# An antibody Fv against a helix-turn-helix protein

A lysine at the end of a helix sits amid the target site, met in the starting antibody by aromatic rings and a glutamate. The target is a helix-turn-helix protein from Flavobacteriaceae, possibly a single domain of it.

Target sequence: MLTKSEENKILTELGKRVRELREQKNVTQYNLATDAEISKNQVGRLERGEYKVSIITLVKLGKALDVDFREFFKYL

Starting Fv: VH: QVQLVQSGAEVKKPGASVKVSCKAFGYSISDHTTHWVRQAPGQGLEWVGWIFRNRGRTRYAQKFQGRVTMTRDTSISTAYMELSRLRSDDTAVYYCARERKGSLNVLDSWGQGTMVTVSS VL: DIQMTQSPSSVSASVGDRVTIACQASQYIFDNLNWYQQRPGKAPQLLIYAATNLESGVPSRFSGSGSGTDFTLTINSLQPEDFATYYCQQGRLLPVTFGGGTKLEIK

In silico complex, binder last:
């Protein structure tokens, strides 16, 4: 059974990796949001671990950053 | 089928600039991030920077910041690296390399290299 | 920056030998480690990507292993064309960094 603490750690680790890859590509949160067709607020919340992101959204983020979305799970 | 062809060797004096071209065959340069890597005679490989496939954003290694500019002309599928204020320790072979689409810094095709010699 | 340490810096071996080359990262790089072969006077060529995946067209006598900080390239049954310099390269963080190289020479 997944605890709240475990859930929060998963989302935080995921968001940390998304930010890492975005910054590495020299892409702003606004540019990433536009390319992934989600709001800038959602990108910000995702990167802080405050957003339960869908798999489809992760695929869109991966396409926008030109990485396989599996890269987002590397801290996990 | 995939091939990167670079411009010919250059001999430069200290203080000059050099611009190396890298023409892509078998793919569009706008679909892949292009890296530049150099190798001084008898030495290892040193990353210079990249031009990201999305909107041509660039990142440079710190030691080249302010002296290097990477650009591309997508209409002729060609990337360029310009290095200014050359010094003798910039003598090296400069390679362009293609990043595999969807990978993270995997360089799956390399140009033949361009020798840049900086001497008095 | 992530420093990549390769060992040995050179190795002498005979055709048919098994050779291993080590590569160590100064920070955790997951499996973001690639191996390149550079023959004299030629550009590097990708051999192995993501630590263990053999690039298309590369002979099966080449293999990669490891994860995290410690990685190994293994060449089974050396052939004459394998005498070259080998580089590891981390891809996790910018700047992209390479190991110092391992020159494989005929004995």
């Amino acid at each position: 059974m997944l605890t709240k603490s475990e859930e929060n750690k998963i989302l935080t680790e995921l968001g940390k990796r998304v930010r890492e890859l975005r910054e590495q590509k020299n892409v702003t949160q606004y540019n990433l949001a536009t390319d992934a067709e989600i709001s800038k607020n959602q990108v910000g919340r995702l990167e802080r671990g405050e957003y339960k992101v869908s798999i489809i959204t992760l695929v869109k983020l991966g396409k926008a950053l030109d990485v396989d979305f599996r890269e987002f799970f590397k801290y996990l | 089928q995939v091939q990167l062809v670079q411009s010919g060797a250059e001999v430069k004096k200290p203080g000059a600039s050099v611009k190396v071209s890298c023409k892509a065959f078998g793919y569009s340069i706008s679909d892949h991030t292009t890296h530049w890597v150099r190798q001084a005679p008898g030495q290892g490989l040193e990353w210079v920077g990249w031009i990201f496939r999305n909107r041509g954003r660039t990142r440079y290694a710190q030691k080249f910041q302010g002296r290097v500019t990477m650009t591309r002309d997508t209409s002729i599928s060609t990337a360029y690296m310009e290095l200014s204020r050359l010094r003798s320790d910039d003598t090296a072979v400069y390679y362009c390399a293609r990043e595999r689409k969807g990978s993270l810094n995997v360089l799956d095709s390399w140009g033949q290299g361009t020798m840049v010699t900086v001497s008095s | 920056d992530i420093q990549m340490t390769q060992s040995p810096s050179s190795v002498s071996a005979s055709v048919g030998d098994r050779v291993t080359i080590a590569c160590q990262a100064s920070q955790y790089i997951f499996d973001n480690l690639n191996w390149y072969q550079q023959r004299p006077g030629k550009a590097p060529q990708l051999l192995i990507y993501a630590a263990t995946n053999l690039e298309s067209g590369v002979p099966s006598r080449f293999s990669g292993s490891g994860s995290g900080t410690d990685f190994t390239l293994t060449i089974n049954s050396l052939q004459p064309e394998d005498f070259a310099t080998y580089y590891c390269q981390q891809g996790r963080l910018l700047p992209v960094t390479f190991g110092g190289g391992t020159k494989l020479e005929i004995k």

All structures and binding effects here are computed, not measured, and may be mistaken.

The prefixes H: and L: mark the binder's heavy and light chains, and target residues have no prefix. Numbering is sequential along each chain. Every candidate is made from the template, meaning the best design so far.

## The heavy-chain loops around K25 and D66

Is H:W50Q/H:G102S predicted to impair binding?

Result: No, predicted binding improves, and this candidate becomes the template. In CDR-H2, H:W50 rests against K25, whereas glutamine finds no steady partner. In CDR-H3, serine keeps glycine's backbone hydrogen bonds to D66 and D68, while neighbouring H:S103 gains backbone bonds to K25 and D66. Serine may steady the loop, but neither mutation is tested alone.

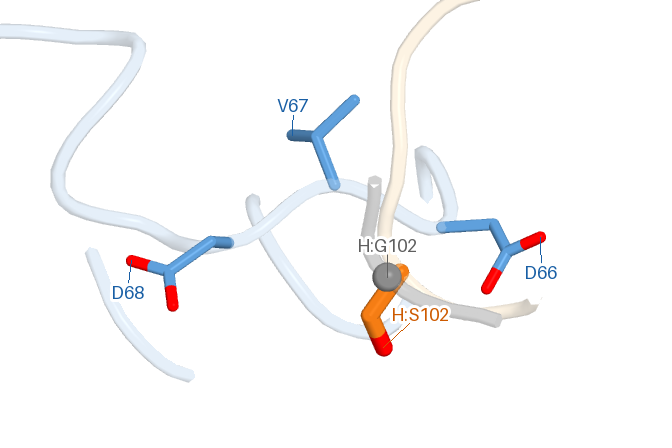
H:G102S beside D66, V67 and D68, with the old side chain gray, the new one orange and target residues blue. Dashes in these pictures mark polar contacts in a single prediction; the text counts only contacts that most of the models share.

Does H:F52R/L:R92N weaken the modelled interaction?

Result: Yes, greatly. In the template, H:F52 lies against K25 and N26, while L:R92 in CDR-L3 forms a salt bridge with E20 and a hydrogen bond with Y75. The candidate cannot be placed reliably, so repulsion between the new arginine and K25, or loss of the E20 pairing, is only a possible cause.

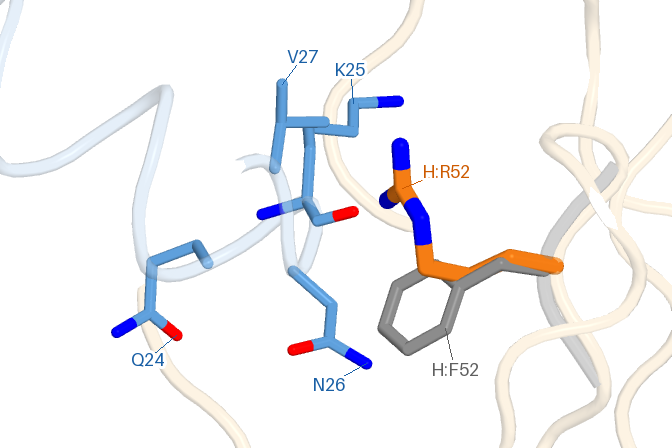
H:F52R overlaid on the template's pose, near Q24, K25, N26 and V27.

What is the expected affinity change for H:K101H/H:S103R?

Result: A large decrease. In the template's CDR-H3, H:K101 only grazes D66, while H:S103 bonds to K25 and D66 through its backbone. A bulky arginine might disturb that close approach, but there is no dependable structure to confirm it.

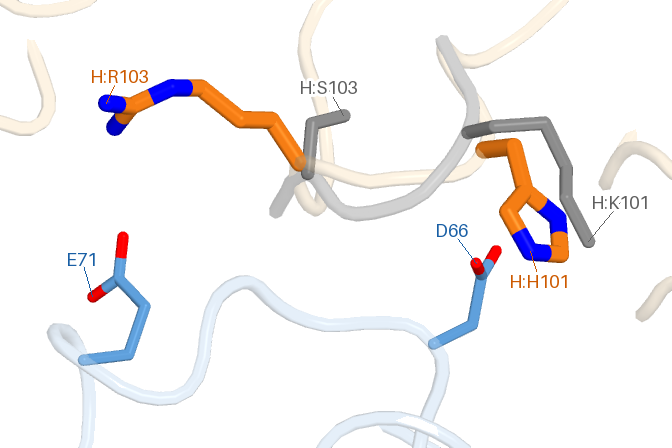
H:K101H/H:S103R overlaid on the template's pose, with D66 and E71.

Can H:N54L/H:T58R out-bind the template in the prediction?

Result: No, it roughly ties and is not kept. In CDR-H2, H:N54 skims V27, whereas leucine settles against L65 and D66. Position H:58 makes only marginal contact with N26 either way. H:S103 loses its backbone bond to D66, which may offset the added packing.

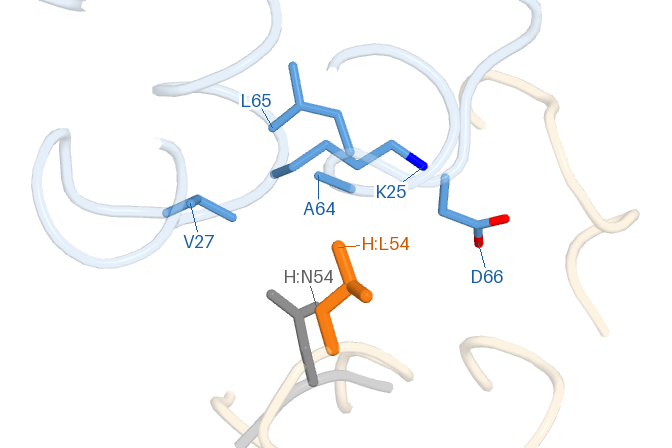
H:N54L among K25, V27, A64, L65 and D66.

## The helix face and the flanking charges

Is H:L104W/L:L93T expected to outperform the template at binding?

Result: No, it underperforms by a wide margin. H:L104 in CDR-H3 sits against L21 on the target helix, and tryptophan also reaches Q24, K25 and V67. However, H:S103 loses its backbone bonds to K25 and D66, and threonine in CDR-L3 gives up most of L:L93's contact with E20 and Q24. The large ring may displace CDR-H3, though the two mutations are not separated.

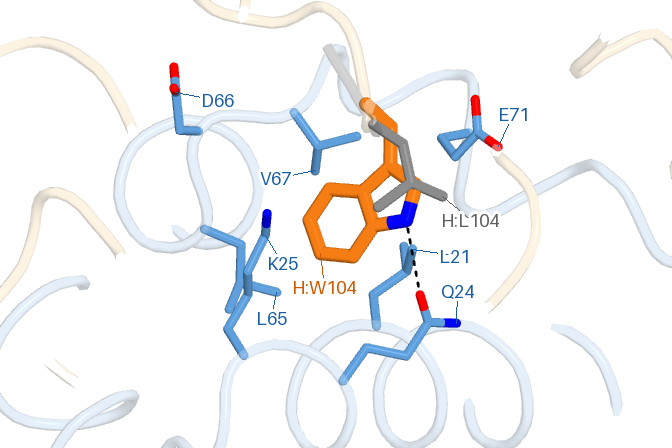
H:L104W with target residues including L21, Q24, K25 and V67.

Could H:E99Q weaken the interaction with the target?

Result: Yes, it is predicted to weaken it severely. H:E99 in CDR-H3 forms a salt bridge with K25, whereas glutamine merely brushes K25 and D66. Because the two side chains are similar in size, the missing negative charge is the likely cause.

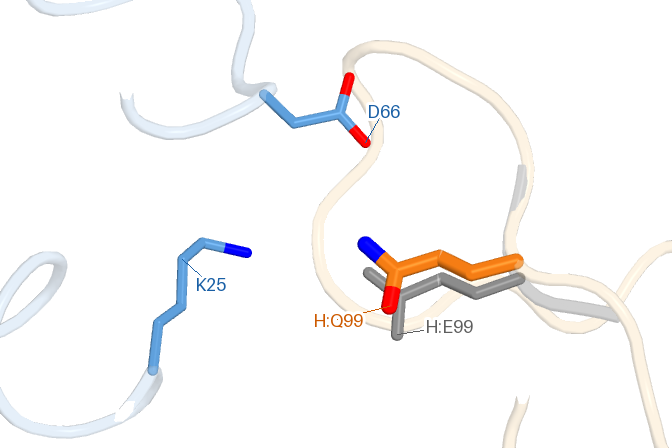
H:E99Q next to K25 and D66.

Does H:N54S/L:D31F impair computed binding?

Result: Yes, badly, and no trustworthy pose emerges. In the template, H:N54 hardly reaches V27, but L:D31 in CDR-L1 pairs with K74. Phenylalanine cannot make that salt bridge, which plausibly matters, although the serine may contribute too.

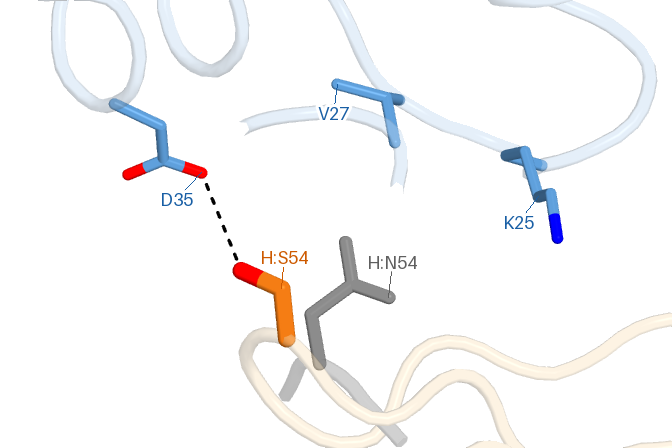
H:N54S near K25, V27 and D35.

Does H:L104V weaken the predicted interaction?

Result: Yes, sharply. Valine is hydrophobic like leucine, but it is shorter and branches closer to the backbone, so it may fit less well against L21. The candidate's pose is too uncertain to check this.

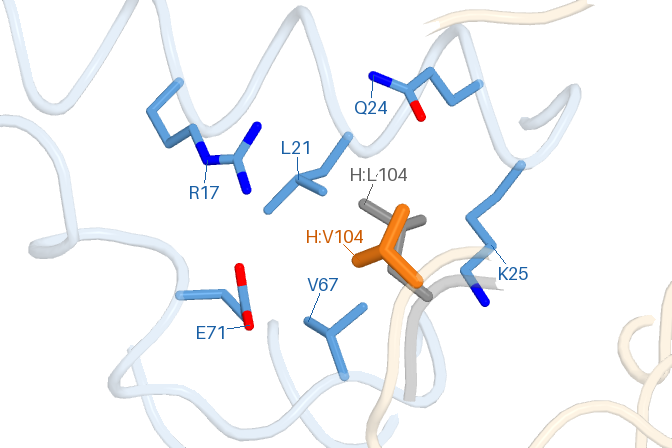
H:L104V with R17, L21, Q24, K25, V67 and E71.

What affinity change is expected for H:L104D?

Result: A steep decrease, again without a reliable pose. Aspartate puts a short, charged group where leucine meets the nonpolar L21. Stripping water from that charge is probably costly.

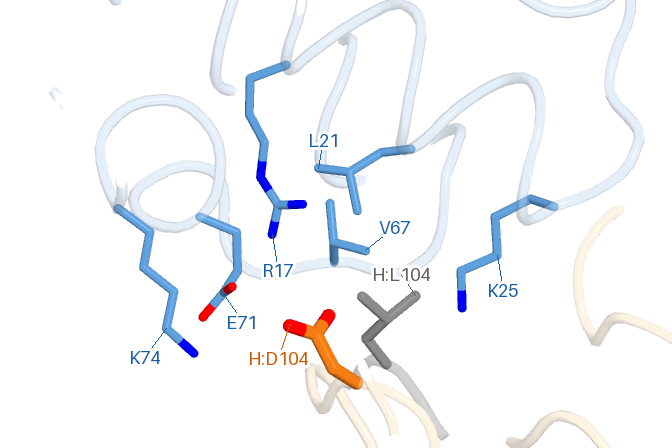
H:L104D with R17, L21, K25, V67, E71 and K74.

Can L:L93N out-bind the template in the model?

Result: Yes, it can, and it becomes the template. Leucine lies against E20 and Q24, while asparagine scarcely touches them. Elsewhere, H:L104 gains packing with V67 and E71, and H:R59 with N26, although other contacts lapse, including L:R92's hydrogen bond to Y75. A polar side chain may suit this polar stretch of helix and let the heavy chain settle, but the local contacts alone do not explain the gain.

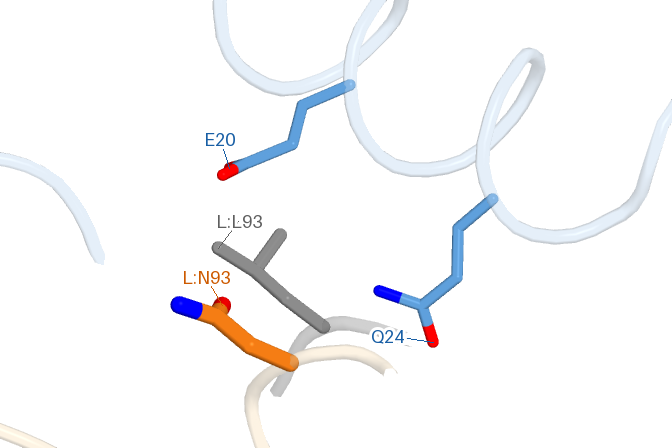
L:L93N beside E20 and Q24.

Does H:S102G/L:N93L outperform the template in predicted binding?

Result: No, it falls far short. Both mutations restore starting residues. Glycine keeps the backbone bonds to D66 and D68, and leucine again lies against E20 and Q24, but H:R59 loses its packing with N26 and H:L104 with V67. Undoing L:L93N probably accounts for part of the drop, and glycine's flexibility may add to it.

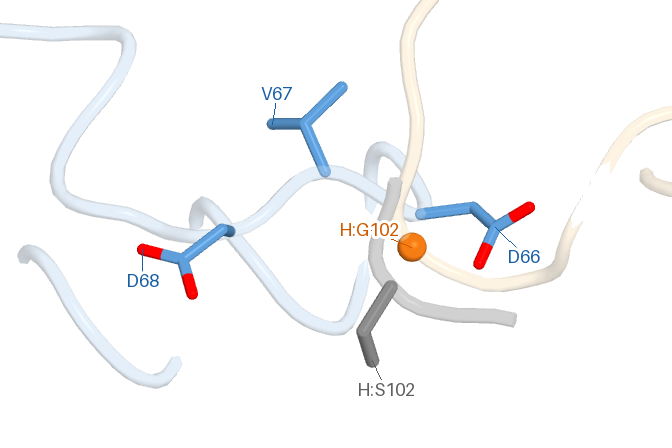
H:S102G beside D66, V67 and D68.

## K25, the N26 turn and the D66 loop

Could H:E99V weaken the interaction?

Result: Yes, a major weakening is expected. Valine removes the glutamate's unfavourable closeness to D66, but also its salt bridge with K25, and makes no lasting contact of its own. Taken with H:E99Q, this suggests that the attraction to K25 outweighs the repulsion from D66.

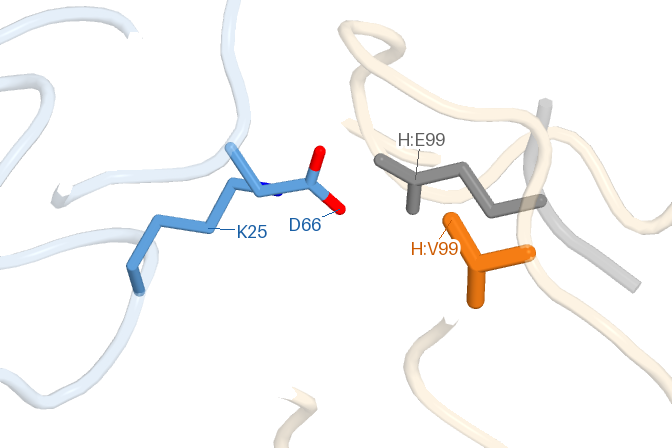
H:E99V next to K25 and D66.

Is H:T58E predicted to impair binding?

Result: No, predicted binding is left about the same, and the template stays. This CDR-H2 position hydrogen-bonds to N26 through its backbone, and glutamate preserves that bond. The side chain appears to matter little.

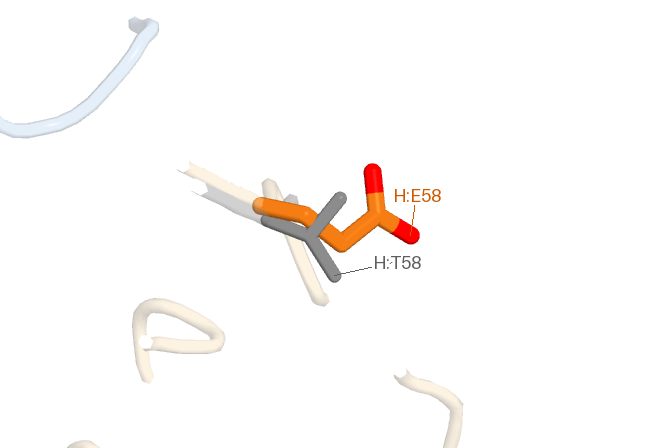
H:T58E, with no target residue close enough to be drawn.

Does H:R57T weaken the computed interaction?

Result: No, the computed interaction tightens, and this candidate becomes the template. Both residues rest against N26 from CDR-H2, but arginine hydrogen-bonds to the backbone of N26 and threonine to that of K25. H:F52 gains contact with D66, while hydrogen bonds from H:R53 to K63 and from H:N105 to Q24 disappear. The short hydroxyl side chain may fit the helix end more snugly, with less flexibility to lose on binding.

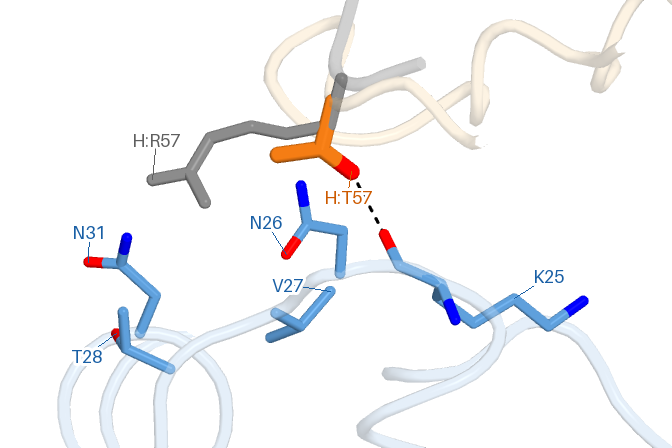
H:R57T with K25, N26, V27, T28 and N31.

What is the expected affinity change for H:F52I/H:S103W?

Result: A large decrease. The template's H:F52 ring spans K25, V27, L65 and D66, while H:S103 lightly touches D66, V67 and D68. Isoleucine may cover that patch poorly, or tryptophan may crowd the loop. With no credible pose, the cause stays open.

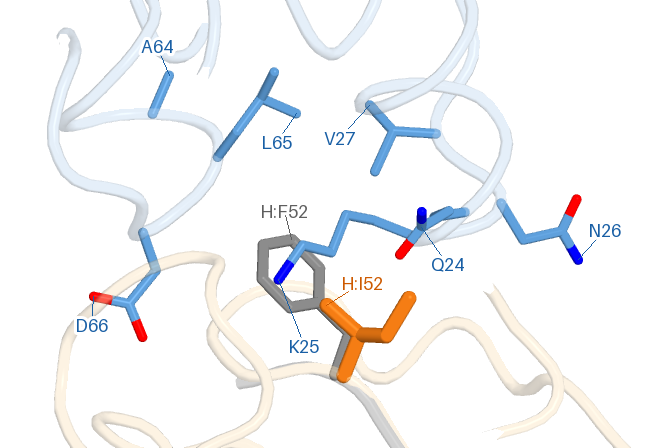
H:F52I overlaid on the template's pose, with target residues including K25, V27, L65 and D66.

Can H:S102Y/H:L104V out-bind the template in the prediction?

Result: No, it falls short. Tyrosine keeps the backbone bonds to D66 and D68 and adds packing against K63, D66 and V67. Valine still touches L21, V67 and E71, so lack of reach cannot be its whole problem. The salt bridge from H:E99 to K25 is lost, which may outweigh the added contact.

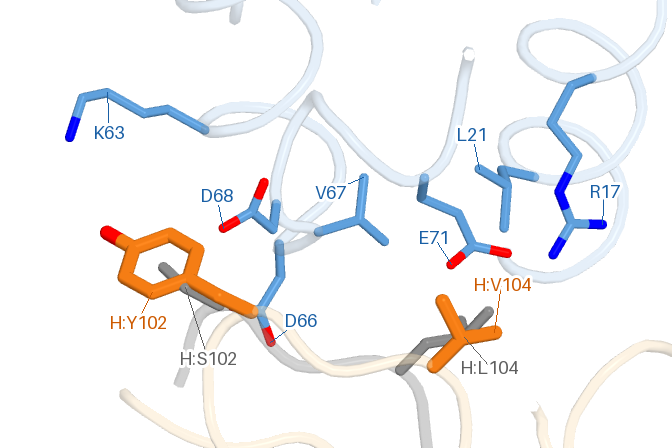
H:S102Y/H:L104V with target residues including L21, K63, D66, V67, D68 and E71.

## The interface as a whole

The best design carries H:W50Q/H:R57T/H:G102S/L:L93N. It is predicted to bind far better than the starting Fv, and its interface is modelled with confidence.

Final Fv: VH: QVQLVQSGAEVKKPGASVKVSCKAFGYSISDHTTHWVRQAPGQGLEWVGQIFRNRGTTRYAQKFQGRVTMTRDTSISTAYMELSRLRSDDTAVYYCARERKSSLNVLDSWGQGTMVTVSS VL: DIQMTQSPSSVSASVGDRVTIACQASQYIFDNLNWYQQRPGKAPQLLIYAATNLESGVPSRFSGSGSGTDFTLTINSLQPEDFATYYCQQGRNLPVTFGGGTKLEIK

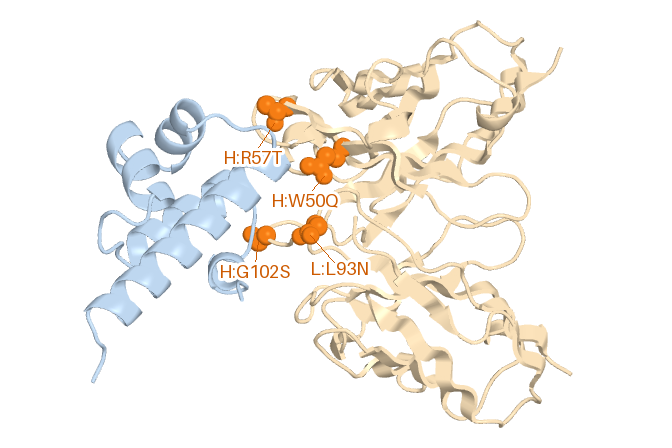
The whole final complex, with the target pale blue, the binder pale orange and side chains that differ from the start as orange spheres.

The predictions most clearly favor a negative charge at H:99 to meet K25, and leucine at H:104 against L21, V67 and E71. Single mutations also support compact polar residues at two sites: threonine at H:57 by the helix end, and asparagine at L:93 beside E20 and Q24.

Paired mutations give less direct support for glutamine at H:50, phenylalanine at H:52, and serines at H:102 and H:103 along the D66 loop. The same holds for aspartate at L:31 facing K74 and for arginine at L:92. Position H:58, which contacts the target through its backbone, tolerates either charge.

The predictions disfavor neutralizing H:E99 or replacing H:L104 with a shorter or acidic residue. Every candidate that adds a bulky side chain at H:102, H:103 or H:104 also fares worse, though always alongside another mutation. Overall, they favor preserving the K25 salt bridge and the backbone pairing with D66 and D68 over adding contact area.